# Recognizing a helix and a strand: a nanobody against a DUF302 protein

A surface that combines a helix with an exposed strand poses two chemical problems at once. The strand offers backbone hydrogen bonds, which demand precise alignment, while the helix mixes nonpolar side chains that favor burial with charged ones that need water or a polar partner. The target here, a DUF302 domain-containing protein, presents such a surface to a nanobody. All structures are models, and every verdict on binding is a prediction computed from the modeled interface, not a measurement.

Target sequence: MKVSLSTTREKTTLAPTQLLIFGNPKVGTPLMKCGRTVAIDLPQKLLVWQNSEGTTSVAYNDPVYLGKRHQLSQACNALLKKVAGVLEAIALDAIR

Starting nanobody: EVQLQASGGGFVQPGGSLRLSCAASGATIGQGAWGWFRQAPGKEREFVSAINTRDEPSHYYADSVKGRFTISRDNSKNTVYLQMNSLRAEDTATYYCAWLERPRKGIFKVYWGQGTQVTVSS

Predicted structure:
């Protein structure tokens, strides 16, 4: 799912900003079994925007951060690393 | 600021090889990823290959180039390379390198280099 975020209200504009929302039940369900509260941060999202100097920035939730935030067990670290690789690949494709 | 200089493009016959280089200057490259992209006339820019700077790096390739192209890096020289073998006419494009600077986990900023032309023709 792709969501464009912009505003022209008043005399202020937000530079073009896109939010990509994506999920894979084969990843999401095992994450929730590691710690149910992680579901509040799913599906995964990636934000893409232009900086004021014209460069592109990308942001997403780092799986290591999610593991700490939701106190996921160390047994889930391999899954978190796999998720991190998938997010990096999506980010690389999104900046093309 | 980080500046990227891509080089190594040229004319080559089908089946030939070229090696692209992209060097960063203006700052020491830290955590992040290098990417190669290409754009043929009248087409959208597409992803080609990428490598991150982790000690055990991940390598990424578009399906169209797997087995023919190899990405590598030299962190001591702030340089990424793309070895392109078995080149085909459809590989003709302007090739762009990018550095994805990761100032903190989960956020990165993209810097683009100037393109280098690769032309595969008889």
């Amino acid at each position: 799912m792709k969501v464009s975020l912009s505003t022209t209200r008043e005399k202020t504009t937000l530079a073009p900003t896109q939010l990509l929302i994506f999920g894979n039940p084969k990843v999401g369900t095992p994450l929730m079994k590691c710690g149910r509260t992680v579901a509040i941060d799913l599906p995964q999202k990636l934000l893409v925007w232009q900086n004021s100097e014209g460069t592109t920035s990308v942001a997403y939730n780092d799986p290591v951060y999610l593991g700490k935030r939701h106190q996921l067990s160390q047994a889930c670290n391999a899954l978190l690393k796999k998720v991190a690789g998938v997010l990096e690949a999506i980010a690389l494709d999104a900046i093309r | 600021e980080v500046q990227l200089q891509a080089s190594g493009g040229g004319f080559v016959q089908p089946g030939g090889s070229l090696r692209l280089s992209c060097a960063a200057s203006g700052a020491t490259i830290g955590q992040g990823a290098w990417g190669w992209f290409r754009q043929a006339p009248g087409k959208e820019r597409e992803f080609v290959s990428a490598i991150n700077t982790r000690d055990e790096p991940s390598h990424y390739y578009a399906d169209s180039v797997k087995g023919r192209f190899t990405i590598s890096r030299d962190n001591s020289k702030n340089t990424v390379y793309l070895q392109m073998n078995s080149l085909r006419a459809e590989d003709t494009a302007t090739y762009y390198c990018a550095w994805l600077e990761r100032p903190r986990k989960g956020i990165f900023k993209v810097y683009w280099g100037q393109g280098t032309q690769v032309t595969v023709s008889s």

Numbering is sequential along each chain and follows no antibody scheme. Target residues are always labeled as such; all others belong to the nanobody. Initially, CDR3 residues G106, F108 and V110 pair with the target backbone, while F37, F47, A50, L100 and W112 cover target L92 and I95. Each mutant is compared with the parent sequence, meaning the best design so far.

## A33P

A33, in CDR1, makes no stable contact with the target. Replacing it with proline is predicted to be deleterious. P33 reaches target E88 and L92, but the hydrogen bond from Y60 to target E88 disappears, as does the packing of A50 on target L92 and L100 on target I95. These losses may outweigh the gain, and the starting design remains the parent sequence.

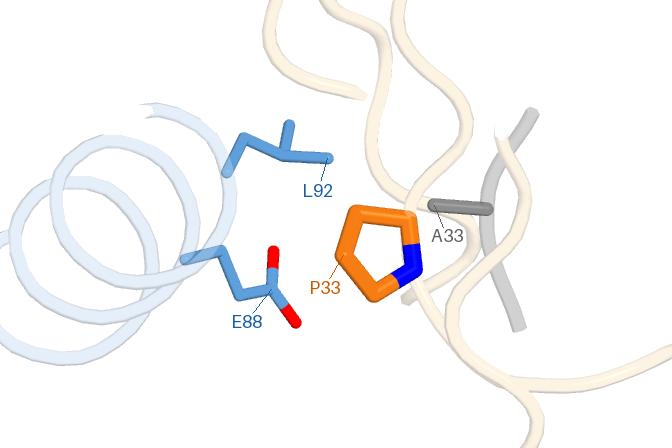
A33P beside target E88 and L92, with the old side chain gray, the new one orange and target residues blue. Only one of the repeated predictions is pictured each time, with dashes for its possible hydrogen bonds; the discussion ignores those that don't recur across predictions.

## G106S + K109Y

In CDR3, G106 hydrogen-bonds backbone to backbone with target Y60, and K109 forms a salt bridge with target E53 while resting on target T55. The mutant comes out far behind in the prediction, with no reliable binding geometry. Serine restricts the backbone and tyrosine removes the positive charge; either could be responsible.

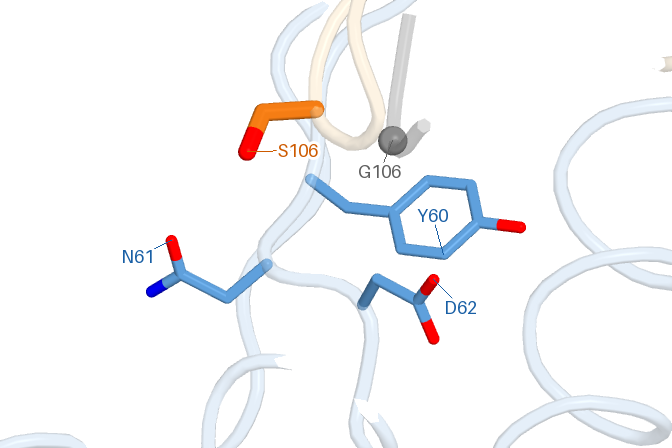
G106S with target Y60, N61 and D62.

## A50F + K105S

A50, in CDR2, touches target L92, and K105, in CDR3, lies against target D62. In silico, the pair underperforms badly. The complex cannot be modeled with confidence. Crowding by the phenyl ring is plausible, although the loss of lysine beside an acidic residue may also count.

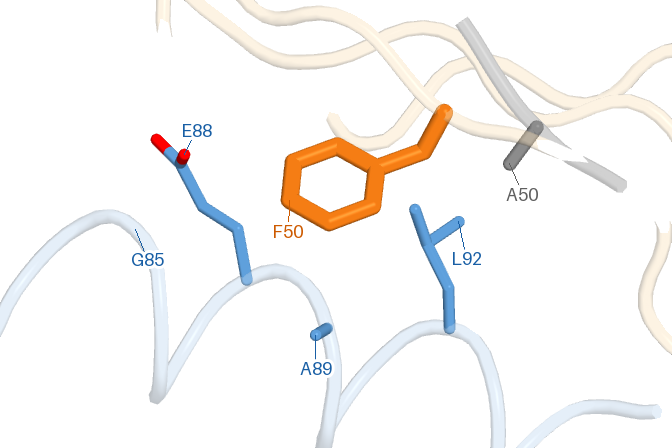
A50F with target G85, E88, A89 and L92.

## W34T

W34 belongs to CDR1 and has no persistent target contact. Threonine here comes out behind in the prediction, and the nanobody's placement becomes uncertain. Direct contacts do not explain this; the tryptophan may support the loop in this parent sequence.

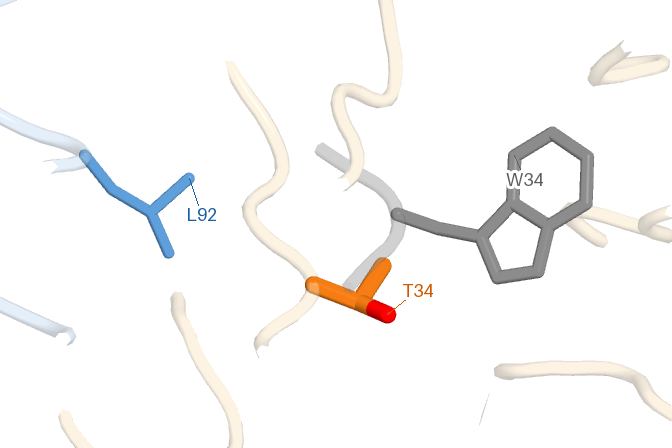
W34T near target L92.

## N52L + G106P

N52, in CDR2, hydrogen-bonds to target E88, while G106 pairs with the backbone of target Y60. The combination is predicted to be strongly deleterious, and no dependable complex emerges. Leucine has no polar side-chain group, and proline constrains the backbone and lacks an amide hydrogen, so both interactions are at risk.

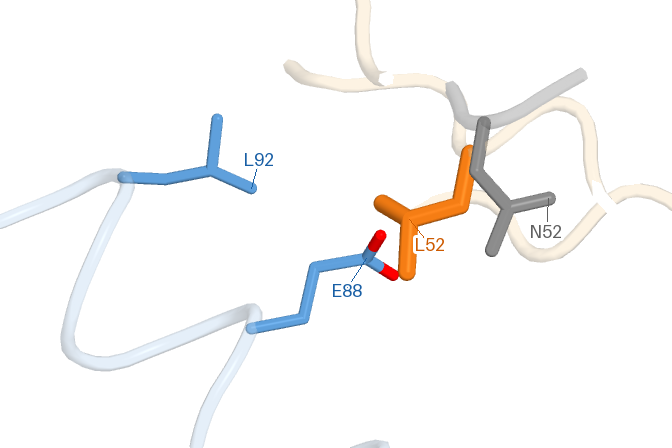
N52L near target E88 and L92, with the mutant overlaid on the earlier design's pose.

## A50L

This substitution alone enlarges the methyl group that meets target L92. The mutant falls far behind in the prediction and has no convincing docked arrangement. Although leucine suits a nonpolar neighbor chemically, the likely problem is a lack of room.

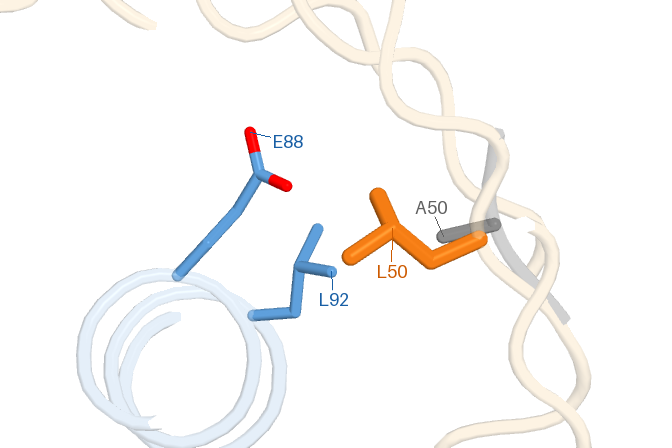
A50L near target E88 and L92, with the mutant overlaid on the earlier design's pose.

## A50I + F108Q

Here the A50 contact with target L92 is altered together with F108, a CDR3 residue that pairs with the backbone of target V58 and leans on target Y60. A large deficit is predicted, again without a trustworthy pose. Isoleucine fits the pattern of excess bulk at position 50, but the lost aromatic ring could contribute too.

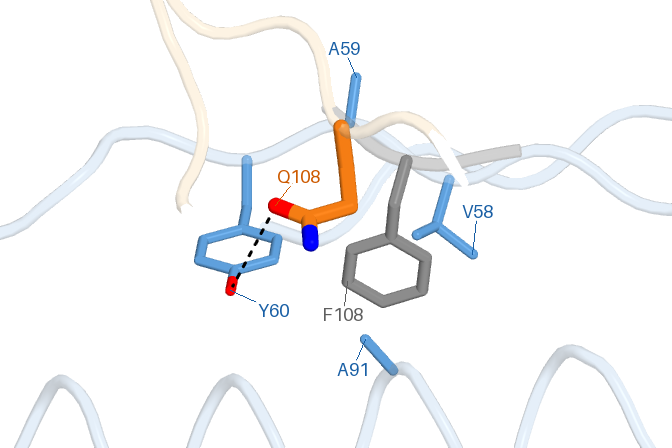
F108Q with target V58, A59, Y60 and A91.

## K109R + V110T

K109 engages target E53 and T55, while V110 pairs with the backbone of target T56 and contacts target T56 and I95. The mutant underperforms in silico. Its pose shifts: R109 has no stable partner, T110 only grazes the target, and the backbone bonds from G106 and F108 are lost. A few new packing contacts apparently fail to compensate. Even substitutions that preserve charge or shape can, together, disturb strand pairing.

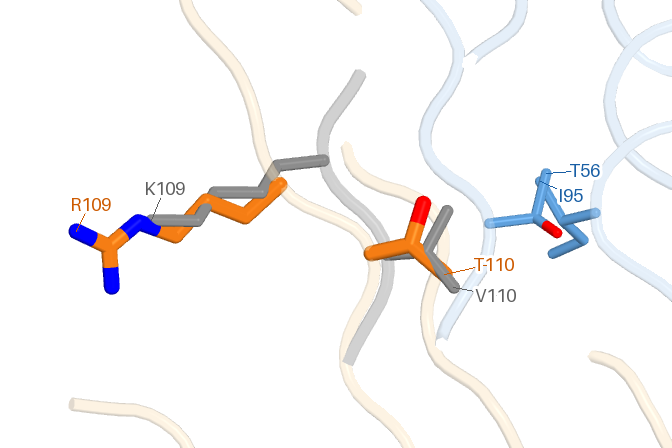
V110T and K109R with target T56 and I95, the old binder overlaid on the new pose.

## F108Y

F108 contributes a backbone bond to target V58 and ring packing against target Y60. Adding a hydroxyl is predicted to be neutral. Y108 keeps both interactions and gains a hydrogen bond to target Y60, which may merely repay the cost of displacing water. The parent sequence stays unchanged.

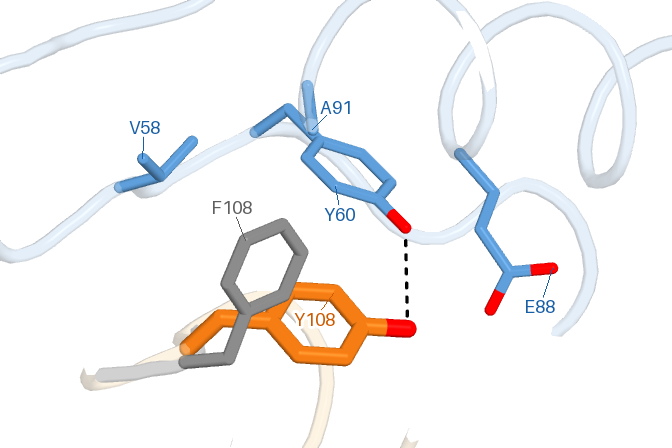
F108Y with target V58, Y60, E88 and A91.

## K105T

The long side chain of K105 rests against target D62. With threonine in its place, the design comes out behind in the prediction. T105 makes no lasting contact, K109 loses target E53 and T55, and L100 loses target I95. The lysine may therefore help position the rest of CDR3.

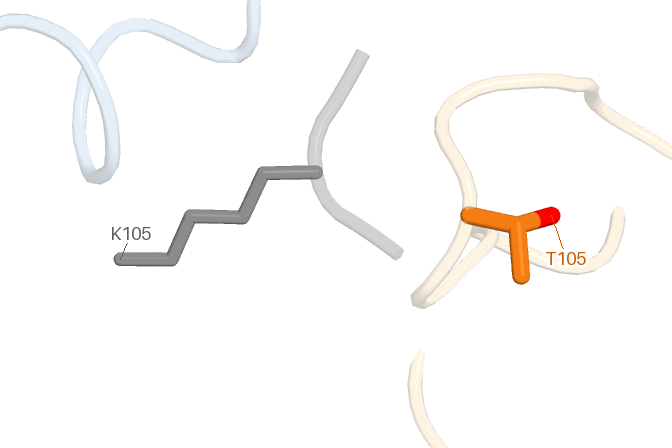
K105T, with the old binder overlaid on the new pose and no target residue close enough to draw.

## L100S + V110S

L100, in CDR3, covers target L92 and I95, and V110 contacts target T56 and I95. The double serine mutant is predicted to be severely deleterious, and its binding mode is unresolved. Two small polar groups probably cover this nonpolar patch poorly, though their separate effects are unknown.

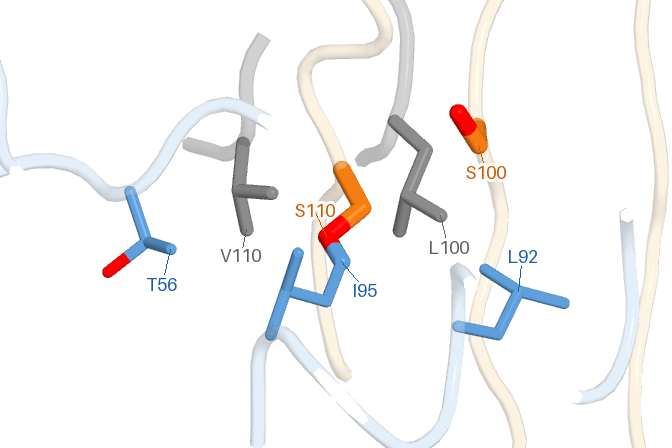
V110S and L100S with target T56, L92 and I95.

## I107D

I107, in CDR3, only brushes target V58 and A59. Aspartate underperforms in silico and leaves the pose in doubt. A charge may be unwelcome beside these nonpolar residues, or aspartate, which favors strands less than isoleucine does, may unsettle the local backbone.

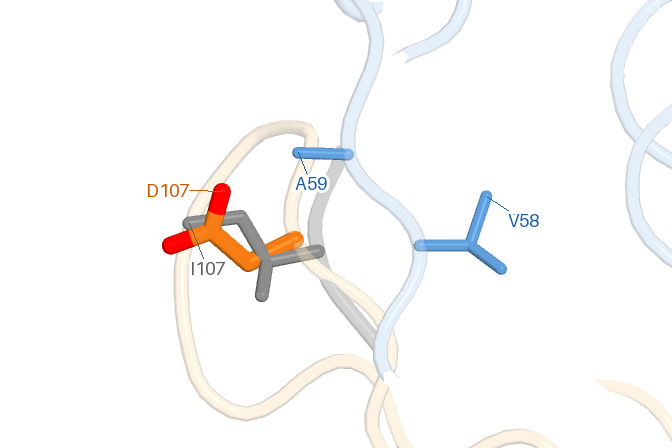
I107D with target V58 and A59.

## A33P + V110A

A33 has no stable partner, whereas V110 binds the backbone of target T56 and touches target T56 and I95. This mutant comes out ahead in the prediction and becomes the parent sequence.

A110 retains the valine's contacts, and P33 meets target E88 and L92. Elsewhere, L100 gains target A91, W112 gains target R96, and Y60 bonds to the backbone of target V86. F47 and A50 leave target L92, and N52 loses its bond to target E88. Since A33P alone was unfavorable, the smaller residue at 110 may let the interface settle around the proline. V110A is not tested alone.

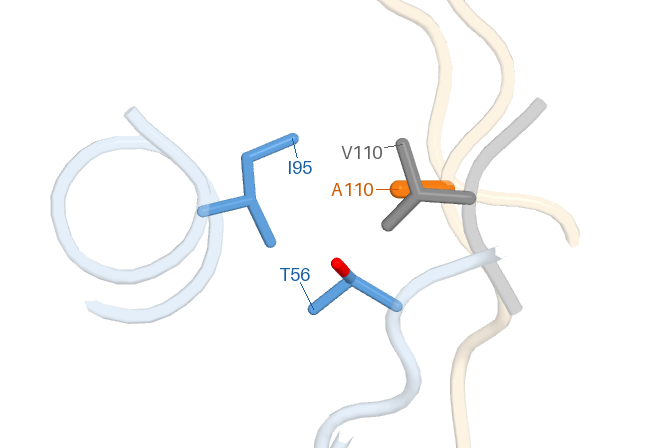
V110A with target T56 and I95.

## W34T with P33 and A110

In the new parent sequence, W34 makes only glancing contact with target L92. The substitution is now predicted to be beneficial and is carried forward. T34 touches target L92 just as lightly, but F108 gains packing on target E88 and A91, suggesting an indirect adjustment. The same substitution can thus have opposite predicted effects in backgrounds that differ at only two positions.

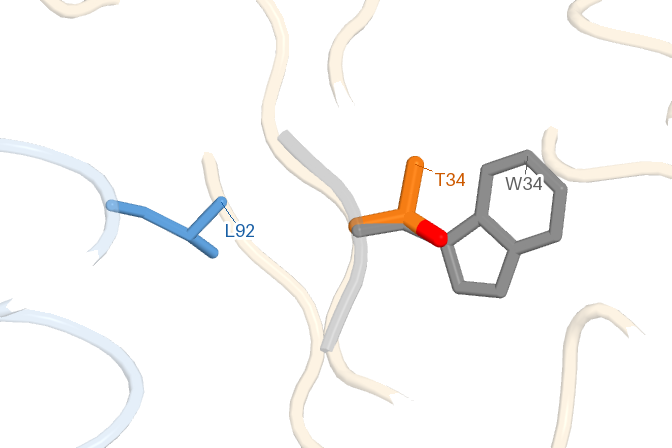
W34T beside target L92.

## P33D

P33 sits against target E88 and L92. Aspartate puts the design far behind in the prediction. D33 still touches target L92 but brings a negative charge close to target E88, and T53 loses its packing and backbone hydrogen bond to that glutamate. Repulsion is the likely cause, and new contacts from N52 and R102 to target E88 do not offset it.

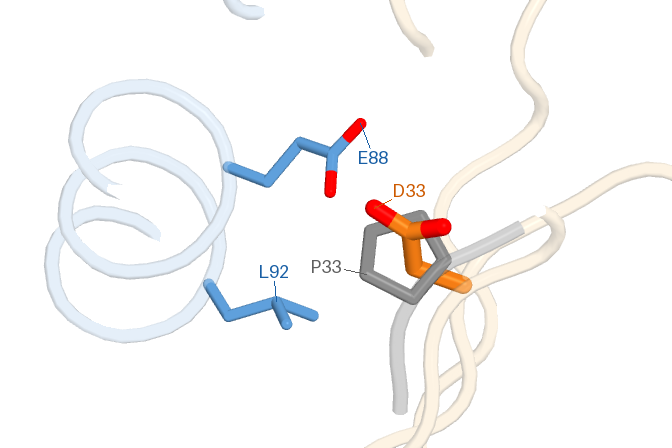
P33D with target E88 and L92.

## G35S + T53S

G35, in CDR1, lies at the fringe of target L92. T53, in CDR2, packs against target E88 and hydrogen-bonds to it through both backbone and side chain. The mutant underperforms by a wide margin in silico.

S35 remains marginal, and S53 scarcely reaches target E88. F37, N52 and Y60 also lose helix contacts, while R54 sits near the like charge of target K81. The threonine methyl may help orient the hydrogen bonds, but added bulk at position 35 could equally displace the helix.

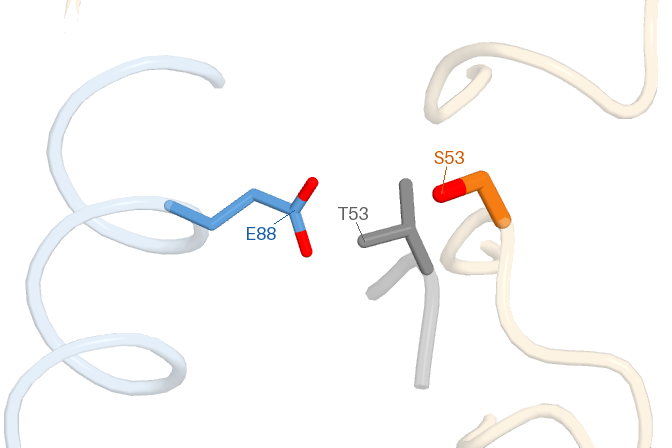
T53S with target E88.

## P103K + I107V

Within CDR3, P103 has no steady partner, and I107 now packs against target A59. The pair is predicted to be strongly beneficial and becomes the parent sequence. K103 also lacks a stable contact, V107 only skims target W49, V58 and A59, and F108 gives up target E88 and A91. These contacts do not explain the gain. A more favorable loop conformation is possible, but neither substitution can be credited alone.

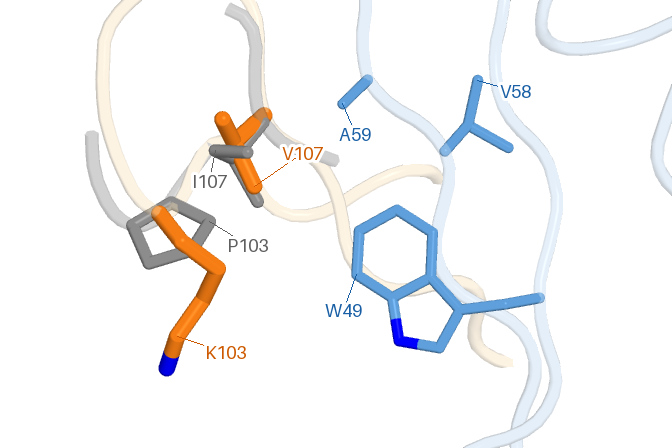
I107V and P103K with target W49, V58 and A59.

## N52L + F108W

N52 now rests on target G85 and E88. F108 makes backbone hydrogen bonds to target S57 and V58 and packs on target Y60. The predicted effect is neutral, so the parent sequence is retained.

L52 extends to target A89, and W108 adds a hydrogen bond to target Y60 and packing on target E88. Against these gains, the bond to target S57, the R102 salt bridge to target E88 and the bond from Y60 to target G85 are lost. The changes appear to cancel.

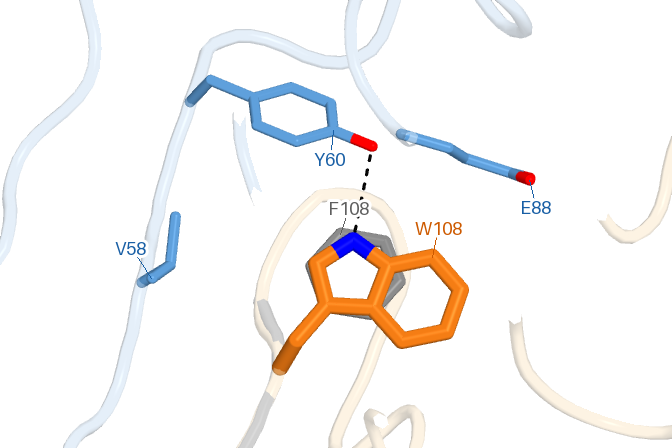
F108W with target V58, Y60 and E88.

## The final design

The best design is the P103K + I107V mutant, which carries A33P + W34T + P103K + I107V + V110A relative to the start. It comes out far ahead of the starting nanobody in the prediction, with a confidently modeled interface.

Final nanobody: EVQLQASGGGFVQPGGSLRLSCAASGATIGQGPTGWFRQAPGKEREFVSAINTRDEPSHYYADSVKGRFTISRDNSKNTVYLQMNSLRAEDTATYYCAWLERKRKGVFKAYWGQGTQVTVSS

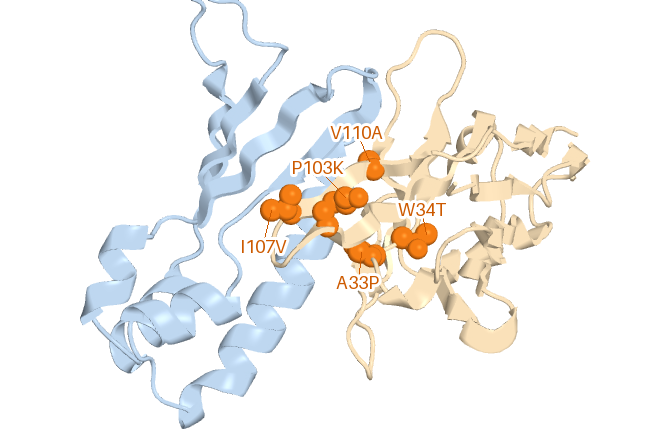
The final complex, with the target pale blue, the binder pale orange and side chains that differ from the start as orange spheres.

## What this target asks of a binder

Along the strand, the predictions favor backbone pairing of G106, F108 and A110 with target Y60, V58 and T56. Phenylalanine or tyrosine suits position 108, and tryptophan is tolerated alongside L52. Lysines at 105 and 109 meet target D62 and E53. Every mutant replacing G106 or either lysine fares worse, although only K105T is tested alone.

On the helix, the models favor nonpolar cover for target A91, L92 and I95, shared among P33, F37, L100 and W112. Target E88 is met by hydrogen bonds from T53 and a salt bridge from R102.

The predictions disfavor bulk at position 50, aspartate at 33 or 107, and serine at 100 and 110 together. They favor P33 with A110, T34 in that background, and K103 with V107, so these substitutions are best kept in the combinations in which they were modeled.